Engineer: A proline in a loop of the target sits among the antibody's aromatic rings, with a glutamine next in line. The target is the protein component of bacterial ribonuclease P.

Target sequence: MIWRVRDRRTFQELRRRGRRVRSGTVSVTMLAPSPQTGDEPPRVAFAVSRKVGTAVVRNRLRRQVRAYLGEVRAADSARFPSGAWLFAIQPSAAEVDREALLRDVESCLERLVGSPR

Starting antibody Fv: VH: QVQLVQSGAEVKKPGSSVKVSCKASGGISSYSYFHWVRQAPGQGLEYLGYILLIFDVENYNEKFKGRVTITADKSTSTAYMELSSLRSEDTAVYYCARQVTDKDRSTFQYWGQGTMVTVSS VL: DVVMTQSPLSLPVTLGQPASISCRSSQSLVYSNGNTYLYWFQQRPGQSPRRLIYKASNRDSGVPDRFSGSGSGTDFTLKISRVEAEDVGVYYCMQAVQDSHTFGQGTKLEIK

Predicted complex (target, then binder):
Amino acid sequence: MIWRVRDRRTFQELRRRGRRVRSGTVSVTMLAPSPQTGDEPPRVAFAVSRKVGTAVVRNRLRRQVRAYLGEVRAADSARFPSGAWLFAIQPSAAEVDREALLRDVESCLERLVGSPR
Amino acid sequence: QVQLVQSGAEVKKPGSSVKVSCKASGGISSYSYFHWVRQAPGQGLEYLGYILLIFDVENYNEKFKGRVTITADKSTSTAYMELSSLRSEDTAVYYCARQVTDKDRSTFQYWGQGTMVTVSS
Amino acid sequence: DVVMTQSPLSLPVTLGQPASISCRSSQSLVYSNGNTYLYWFQQRPGQSPRRLIYKASNRDSGVPDRFSGSGSGTDFTLKISRVEAEDVGVYYCMQAVQDSHTFGQGTKLEIK
Repeated sequence: MIWRVRDRRTFQELRRRGRRVRSGTVSVTMLAPSPQTGDEPPRVAFAVSRKVGTAVVRNRLRRQVRAYLGEVRAADSARFPSGAWLFAIQPSAAEVDREALLRDVESCLERLVGSPR
Repeated sequence: QVQLVQSGAEVKKPGSSVKVSCKASGGISSYSYFHWVRQAPGQGLEYLGYILLIFDVENYNEKFKGRVTITADKSTSTAYMELSSLRSEDTAVYYCARQVTDKDRSTFQYWGQGTMVTVSS
Repeated sequence: DVVMTQSPLSLPVTLGQPASISCRSSQSLVYSNGNTYLYWFQQRPGQSPRRLIYKASNRDSGVPDRFSGSGSGTDFTLKISRVEAEDVGVYYCMQAVQDSHTFGQGTKLEIK
């Protein structure tokens, strides 16, 4: 289960103090959950560059990444934990296939959630 | 089912540091918060801070910023609280308490047995 | 800083009689998600604290029905409908609306 980022304050906090990584066609910014919201599903927002394509193409990319995140969460919630997450899909995503895009998303998640322990 | 087992009592001199451990037995989720609370003899409860294991993110009570360090070892399911520049006022029982992020009812549900730290000259 | 104020600080009660403990906060304990982050703990002599009530009114598993929590905003009450000998101890309220949690001073419940 994945929720949406809906409030202005969370967007402001993502910008102000979010931890950010980039891998290829995707940049991901994350806020770790506070104790108050640690039991909630992850909240997701998207920023898709207009240079990627039409609104139809941009919506398709959002749906593809959201579906992938849902699969990751359902398989192992530790791979995509609670928090606020902004997925910025870069213009270069127009030049790659779905598999390459999702590999970039996976790489960002691995870097933000942490290394081997 | 979940048990939090803390390290043993310590006697320390003023100016030194103490590091208290809190091990979760029976397995833990990477989503665990470990909270630290202390209680001076005959006094109430005072919150120190927390660590969230999965992101290695901590937060401290402002009163103790600069003197308290909370860390964790995910591979051993153990959290640590280190208090530096000890004073006699730091004499207290130190408790850990656990919160699991995927359970609504988990905040402070499980407490460690407490670790007595005595600071005396 | 959210200041938590309990009253009374000492509460002598006759066995079988009701007891009521007040907790007031300097700020609202309602978080942006609509939840109220107020908790009640019992500490029996020589023991670790034990959670009784979470999120203002929800009784923990294994906590007897005689305990109930109520209140909203900044004013909260823990009630014990009929005090038993095992209820002796100190009771604390705690706010978790901010990451830096704070406790009330404690209320020592004693049997007359």

Analyst: Every structure and binding effect here is computed, and none is measured. Numbering runs sequentially along each chain; antibody residues are marked heavy or light, and the others belong to the target. That proline, P35, faces the heavy chain, while Q36 faces the light chain. Each variant is made from and compared with the reference, the best design so far.

Engineer: What happens with heavy Y33V/I54L/F55L/V57I?

Analyst: Heavy Y33 lies against P35 and hydrogen-bonds to the backbone of P33 and S34. Heavy I54 and F55 cover a hydrophobic target patch including M30, P81 and V113, and heavy V57 grazes A32. Predicted affinity decreases sharply. No reliable pose emerges, so lost aromatic packing is only a plausible explanation.

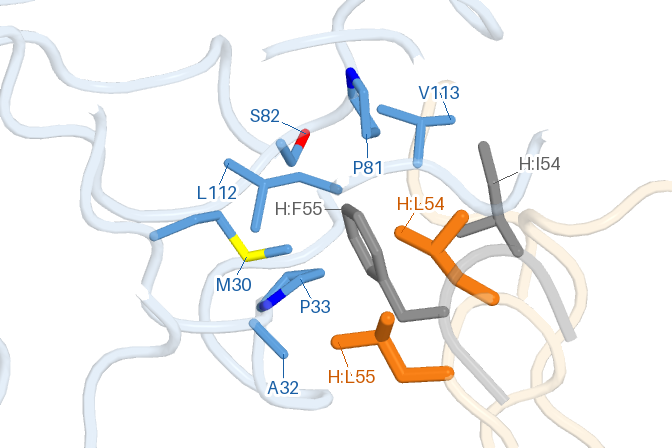
Heavy F55L/I54L near target M30, P81 and V113, with old side chains gray, new ones orange and target residues blue. Each close-up shows one of several predicted models, with close polar atoms joined by dashes; only those that persist from model to model count as bonds in the text.

Engineer: And light Y37R/D99L?

Analyst: Both original residues hydrogen-bond to target Q36. The pair is predicted to be harmless but no real help, so the reference stays. Light R37 keeps the bond to the Q36 backbone and adds a salt bridge to D39, while light L99 rests against P35 and Q36. Elsewhere, heavy D102 pairs with R73 and heavy Y31 releases S77. Gains and losses may cancel.

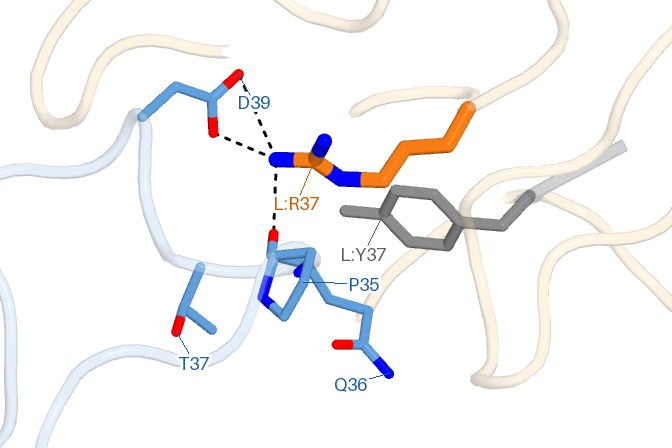
Light Y37R beside target Q36 and D39.

Engineer: How does heavy Y33Q/Q99F fare?

Analyst: Heavy Y33 and Q99 both touch target P35 and hydrogen-bond to the loop's backbone. The variant comes out far behind in the prediction, with no dependable placement. Phenylalanine cannot supply glutamine's hydrogen bond, and glutamine lacks tyrosine's flat ring; either could matter.

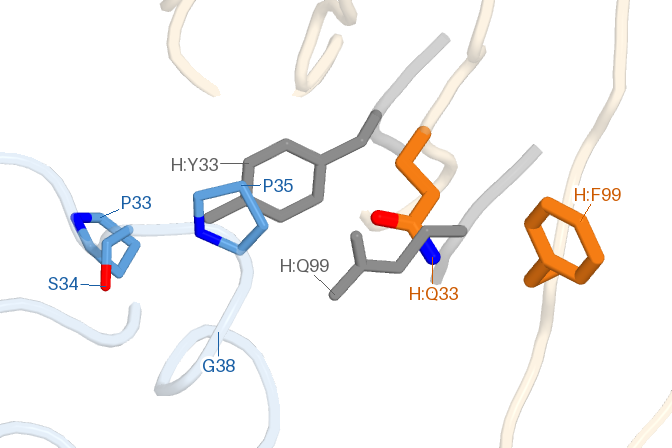
Heavy Y33Q/Q99F laid onto the reference's pose, by target P33, S34 and P35.

Engineer: What about heavy L52M/I54V/F55T?

Analyst: Heavy L52 rests on target P33, next to heavy I54 and F55 on the hydrophobic patch. This variant is less likely to bind, by the model. Its geometry is uncertain, but valine and threonine would probably cover less of that nonpolar surface.

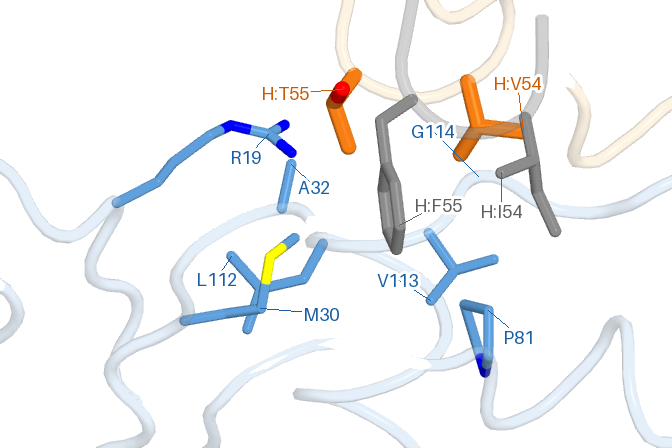
Heavy F55T/I54V near target M30, P81 and V113.

Engineer: Suppose the changes are heavy H35W/Q99L?

Analyst: Heavy H35 and Q99 both contact target P35, and the glutamine bonds to its backbone. The predicted loss is large, and the complex has no trustworthy arrangement. Tryptophan may crowd the proline, while leucine has no polar group to keep the bond.

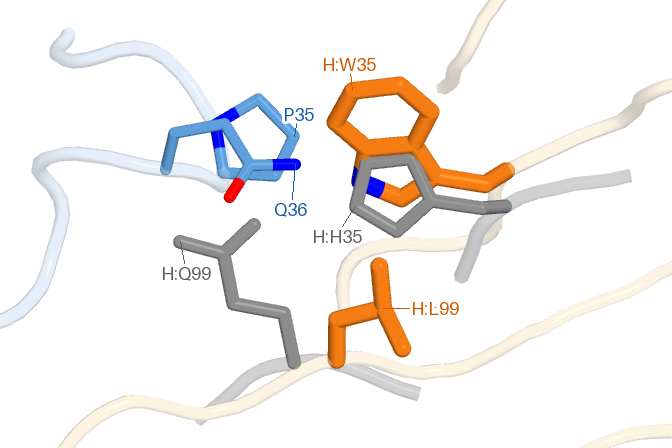
Heavy Q99L/H35W around target P35 and Q36.

Engineer: What does heavy Y33N/T101V with light Y31F do?

Analyst: Heavy Y33 holds target P33 through P35, heavy T101 touches G38 and pairs backbones with D39, and light Y31 leans on Q36. Predicted affinity decreases greatly. Without a credible pose the cause stays open, though asparagine would offer P35 much less surface than tyrosine does.

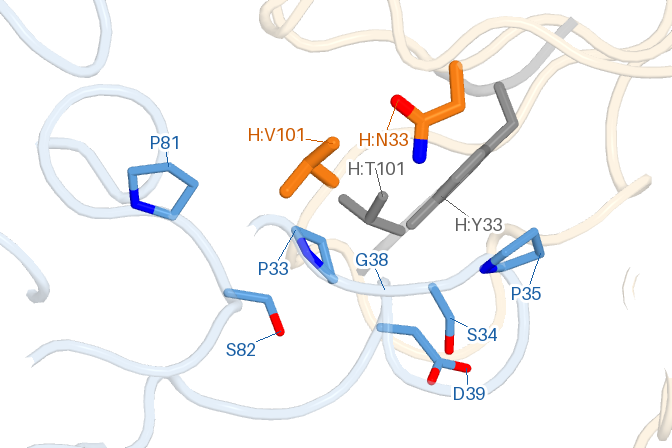
Heavy T101V/Y33N near target P35, G38 and D39.

Engineer: And heavy Y50Q with light Y37V/D99I?

Analyst: Heavy Y50 flanks target P35, while light Y37 and D99 hydrogen-bond to Q36. The combination is predicted to be very harmful. Its contacts cannot be read reliably, but removing two rings and the polar groups facing Q36 could loosen both chains' hold on the loop.

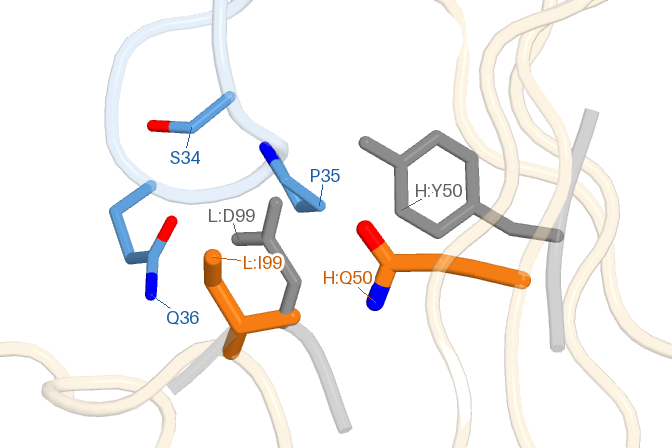
Light D99I and heavy Y50Q beside target S34, P35 and Q36.

Engineer: How about heavy Y31F/Y33R/Y50T?

Analyst: Heavy Y31 hydrogen-bonds to the target's helical S77 and A78, and the other two tyrosines border P35. By the model, this variant is far less likely to bind, and its position is unresolved. Stripping rings from around the proline is one possible cause. The starting design remains the reference.

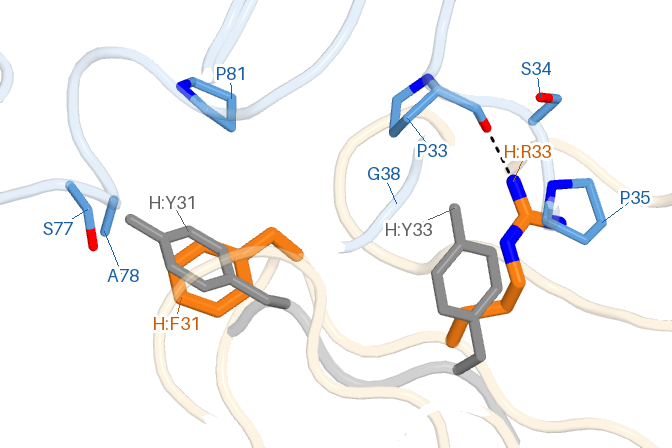
Heavy Y31F/Y33R with target P35, S77 and A78.

Engineer: What follows from heavy Y33F/D104K/Q109G?

Analyst: Heavy Y33 bonds to the loop's backbone, heavy D104 sits near the similarly negative target D39, and heavy Q109 has no lasting contact. The variant comes out far ahead in the prediction and becomes the reference. Heavy F33 lies along P33, S34 and P35 without the hydroxyl's bonds, and heavy Y31 loses its bonds to S77. Neither heavy K104 nor G109 steadily touches the target. Relieving charge repulsion while keeping a ring on the proline may explain the gain, but no change is isolated.

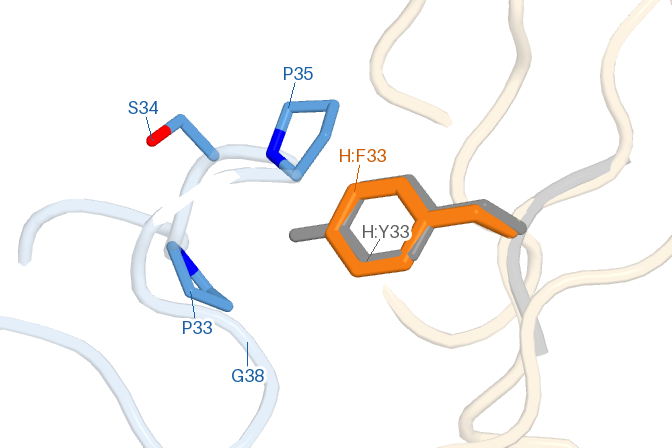
Heavy Y33F against target P33, S34 and P35.

Engineer: From there, what of heavy L52W/F55S with light Y37Q/V97H?

Analyst: Heavy L52 touches target P33, heavy F55 spans M30, A32, P33 and P81, and both light residues bond to Q36. The result is a predicted loss. Heavy W52 reaches A32 and P33, but heavy S55 only skims the patch. Light Q37 loses its hydrogen bond, while light H97 keeps the backbone one. The added tryptophan apparently cannot make up for what is removed.

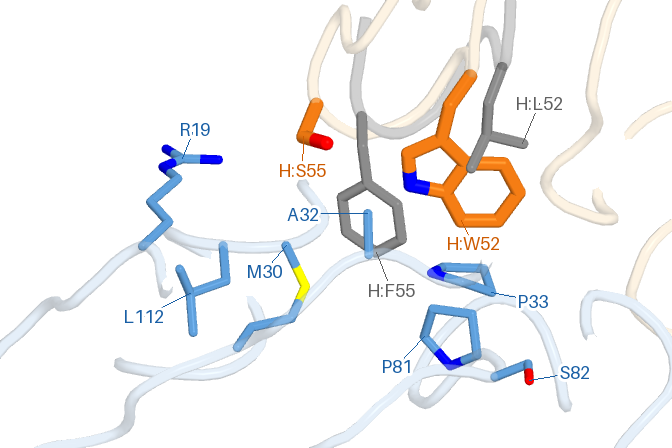
Heavy F55S/L52W near target M30, A32, P33 and P81.

Engineer: And heavy Y50V/I54L with light K55R/V97T?

Analyst: Heavy Y50 contacts target P35, heavy I54 contacts V113, light K55 forms a salt bridge with D39, and the light V97 backbone bonds to Q36. Predicted affinity decreases steeply. Both light interactions survive, but heavy V50 and L54 scarcely reach their partners, and heavy F55 slips off P33 and P81. Looser heavy-chain packing seems the likelier cause.

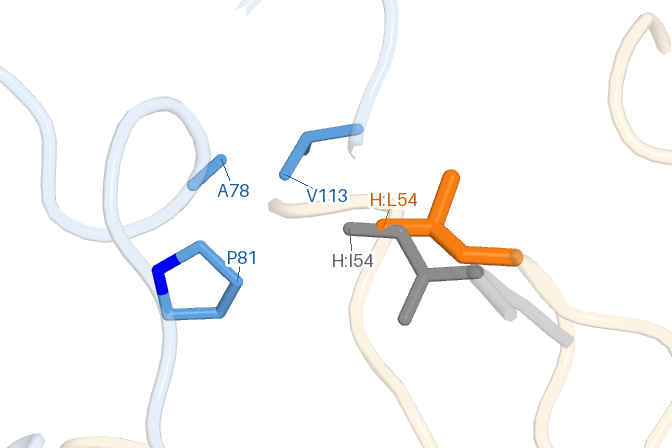
Heavy I54L beside target A78, P81 and V113.

Engineer: What happens with heavy F33Y/F55Y and light Y31R?

Analyst: The two phenylalanines cover the proline loop and the hydrophobic patch, and light Y31 touches target Q36. This one falls far behind in the prediction. Heavy Y33 regains its bonds to the target backbone and light R31 still meets Q36, but heavy Y55 and Y31 are off P81, and light A96 loses its bond to Q36. A hydroxyl may suit the patch poorly, or arginine may unsettle the glutamine's surroundings.

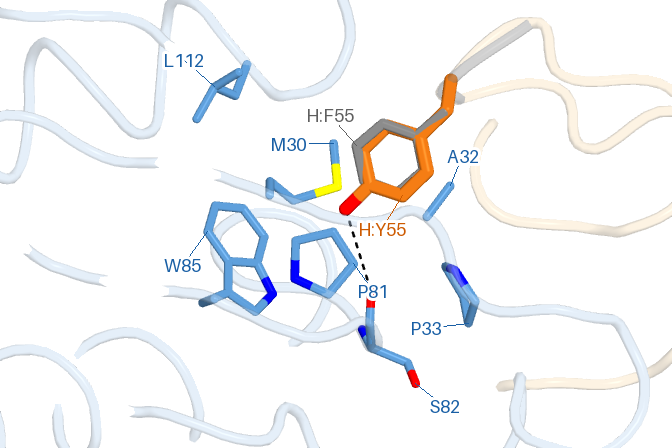
Heavy F55Y among target M30, P33, P81 and W85.

Engineer: How does heavy Y31P/F33L with light V97K compare?

Analyst: Heavy Y31 now rests on target P81, heavy F33 on P33 through P35, and light V97 bonds to Q36 through its backbone. The set is predicted to be harmful. Heavy P31 touches A78 and P81, light K97 keeps the bond, and heavy D102 gains contacts with G38 and R73. Heavy L33, however, reaches only P35, and that reduced coverage may outweigh the additions.

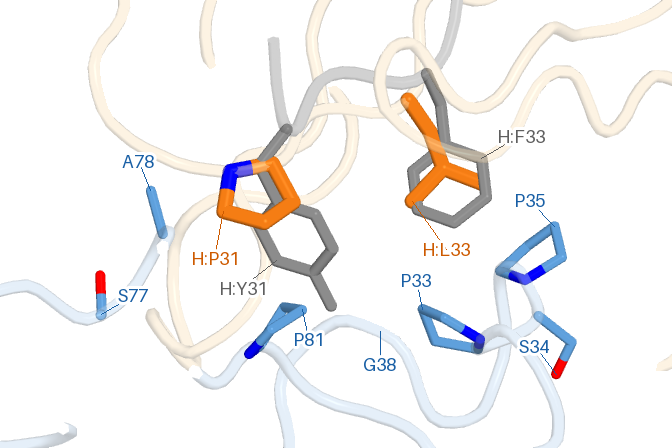
Heavy Y31P/F33L near target P35, A78 and P81.

Engineer: What about heavy S30R/Y31N?

Analyst: Heavy S30 has no stable partner, and heavy Y31 touches target P81. Predicted affinity increases, and both changes enter the reference. Heavy R30 hydrogen-bonds to the backbone of V113, while heavy N31 only brushes S77, A78 and P81. Arginine's long reach to the end of a target helix plausibly helps, though the asparagine's share cannot be separated.

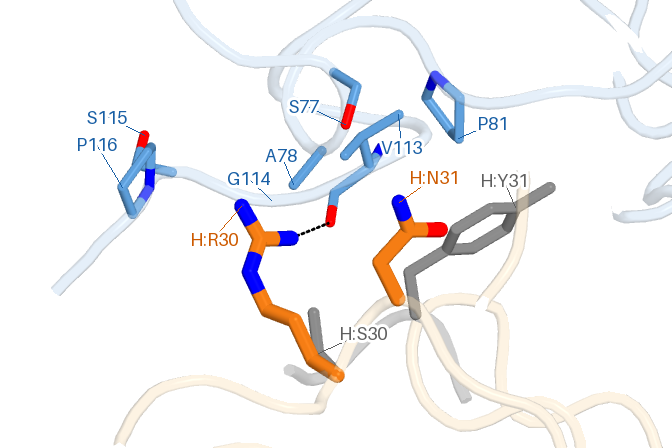
Heavy Y31N/S30R with target S77, A78, P81 and V113.

Engineer: And heavy F33Y with light V97P/D99M?

Analyst: Heavy F33 lines the proline loop, and both light residues hydrogen-bond to target Q36. The model rates this variant less likely to bind. Heavy Y33 again bonds to the backbone of P33 and S34, but light P97 hardly meets Q36 and light M99 makes no persistent contact. Losing the bonds to Q36 could account for this, so the tyrosine cannot be singled out.

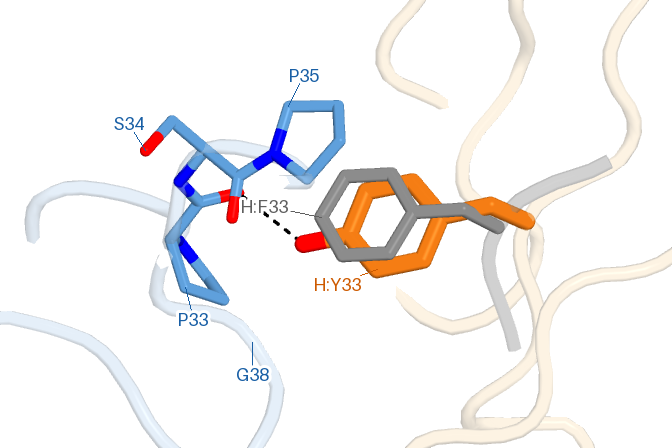
Heavy F33Y beside target P33, S34, P35 and G38.

Engineer: What does heavy F33L/K104Y give?

Analyst: Heavy F33 covers target P33 through P35, and heavy K104 just grazes D39. It gives a large predicted loss. Heavy L33 once more retains only P35, and heavy Y104 finds no steady partner. Leucine probably covers the loop less well than a ring, and removing a positive charge near D39 may add to the cost.

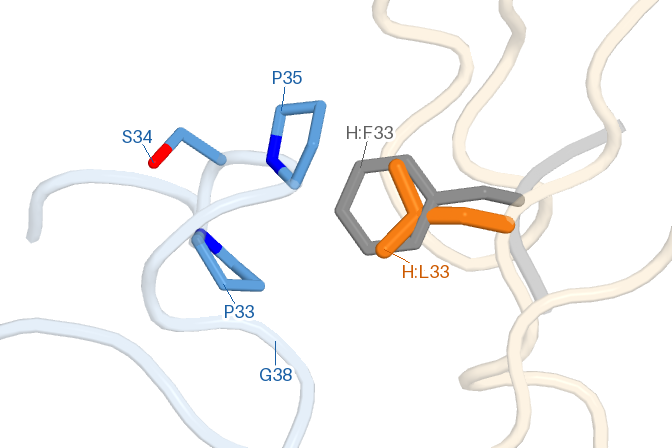
Heavy F33L next to target P33, S34 and P35.

Engineer: How about heavy I28N/L53M with light Q98T/H101F?

Analyst: Neither heavy residue has a regular target contact; the light Q98 backbone bonds to Q36, and light H101 touches P35. The variant comes out ahead in the prediction and becomes the reference. Light T98 and F101 keep those contacts, heavy N28 brushes D76 and A78, and heavy M53 has no steady partner. The heavy F55 backbone gains a bond to R19, while light V97 loses its bond to Q36. Phenylalanine may suit the nonpolar proline better than histidine, but the contacts do not clearly explain the gain.

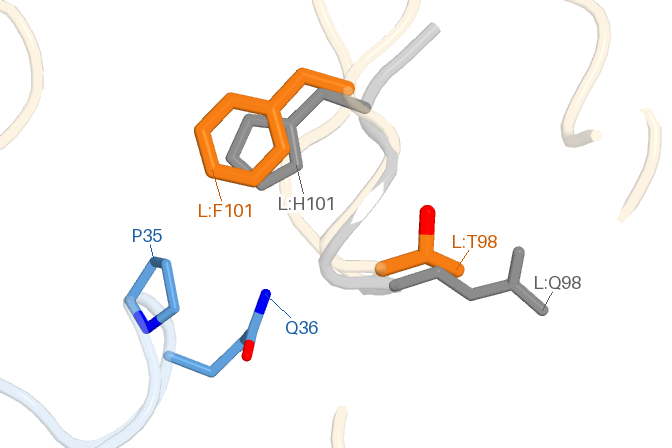
Light H101F/Q98T by target P35 and Q36.

Engineer: Which design is best overall?

Analyst: That one, which is far ahead of the start in the prediction and has a confidently modelled interface. It carries heavy I28N/S30R/Y31N/Y33F/L53M/D104K/Q109G and light Q98T/H101F.

Final sequence: VH: QVQLVQSGAEVKKPGSSVKVSCKASGGNSRNSFFHWVRQAPGQGLEYLGYILMIFDVENYNEKFKGRVTITADKSTSTAYMELSSLRSEDTAVYYCARQVTDKKRSTFGYWGQGTMVTVSS VL: DVVMTQSPLSLPVTLGQPASISCRSSQSLVYSNGNTYLYWFQQRPGQSPRRLIYKASNRDSGVPDRFSGSGSGTDFTLKISRVEAEDVGVYYCMQAVTDSFTFGQGTKLEIK

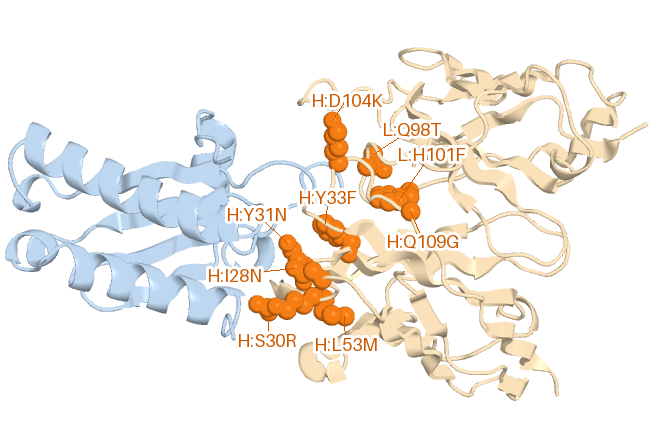
The whole final complex, with the target pale blue, the binder pale orange and side chains that differ from the start as orange spheres.

Engineer: So what does this target want from a binder?

Analyst: The predictions favor rings around target P35, from heavy F33, H35 and Y50 and light F101, with heavy Q99 bonding to the proline's backbone. For target Q36, they favor packing from light Y31 and Y37, plus hydrogen bonds from light Y37, light D99 and the nearby backbone, although light Y37R/D99L is tolerated. The patch around target M30, P33, P81 and V113 suits hydrophobic heavy L52, I54 and F55. At the edges, the favored designs offer light K55 and heavy K104 to acidic D39, and heavy R30 to the V113 backbone.

The predictions argue against non-aromatic replacements at heavy 33 and 50, small or polar residues at heavy 55, hydrophobic ones at heavy 99, and probably a negative charge at heavy 104. Since every variant combines changes, each of these preferences is an inference.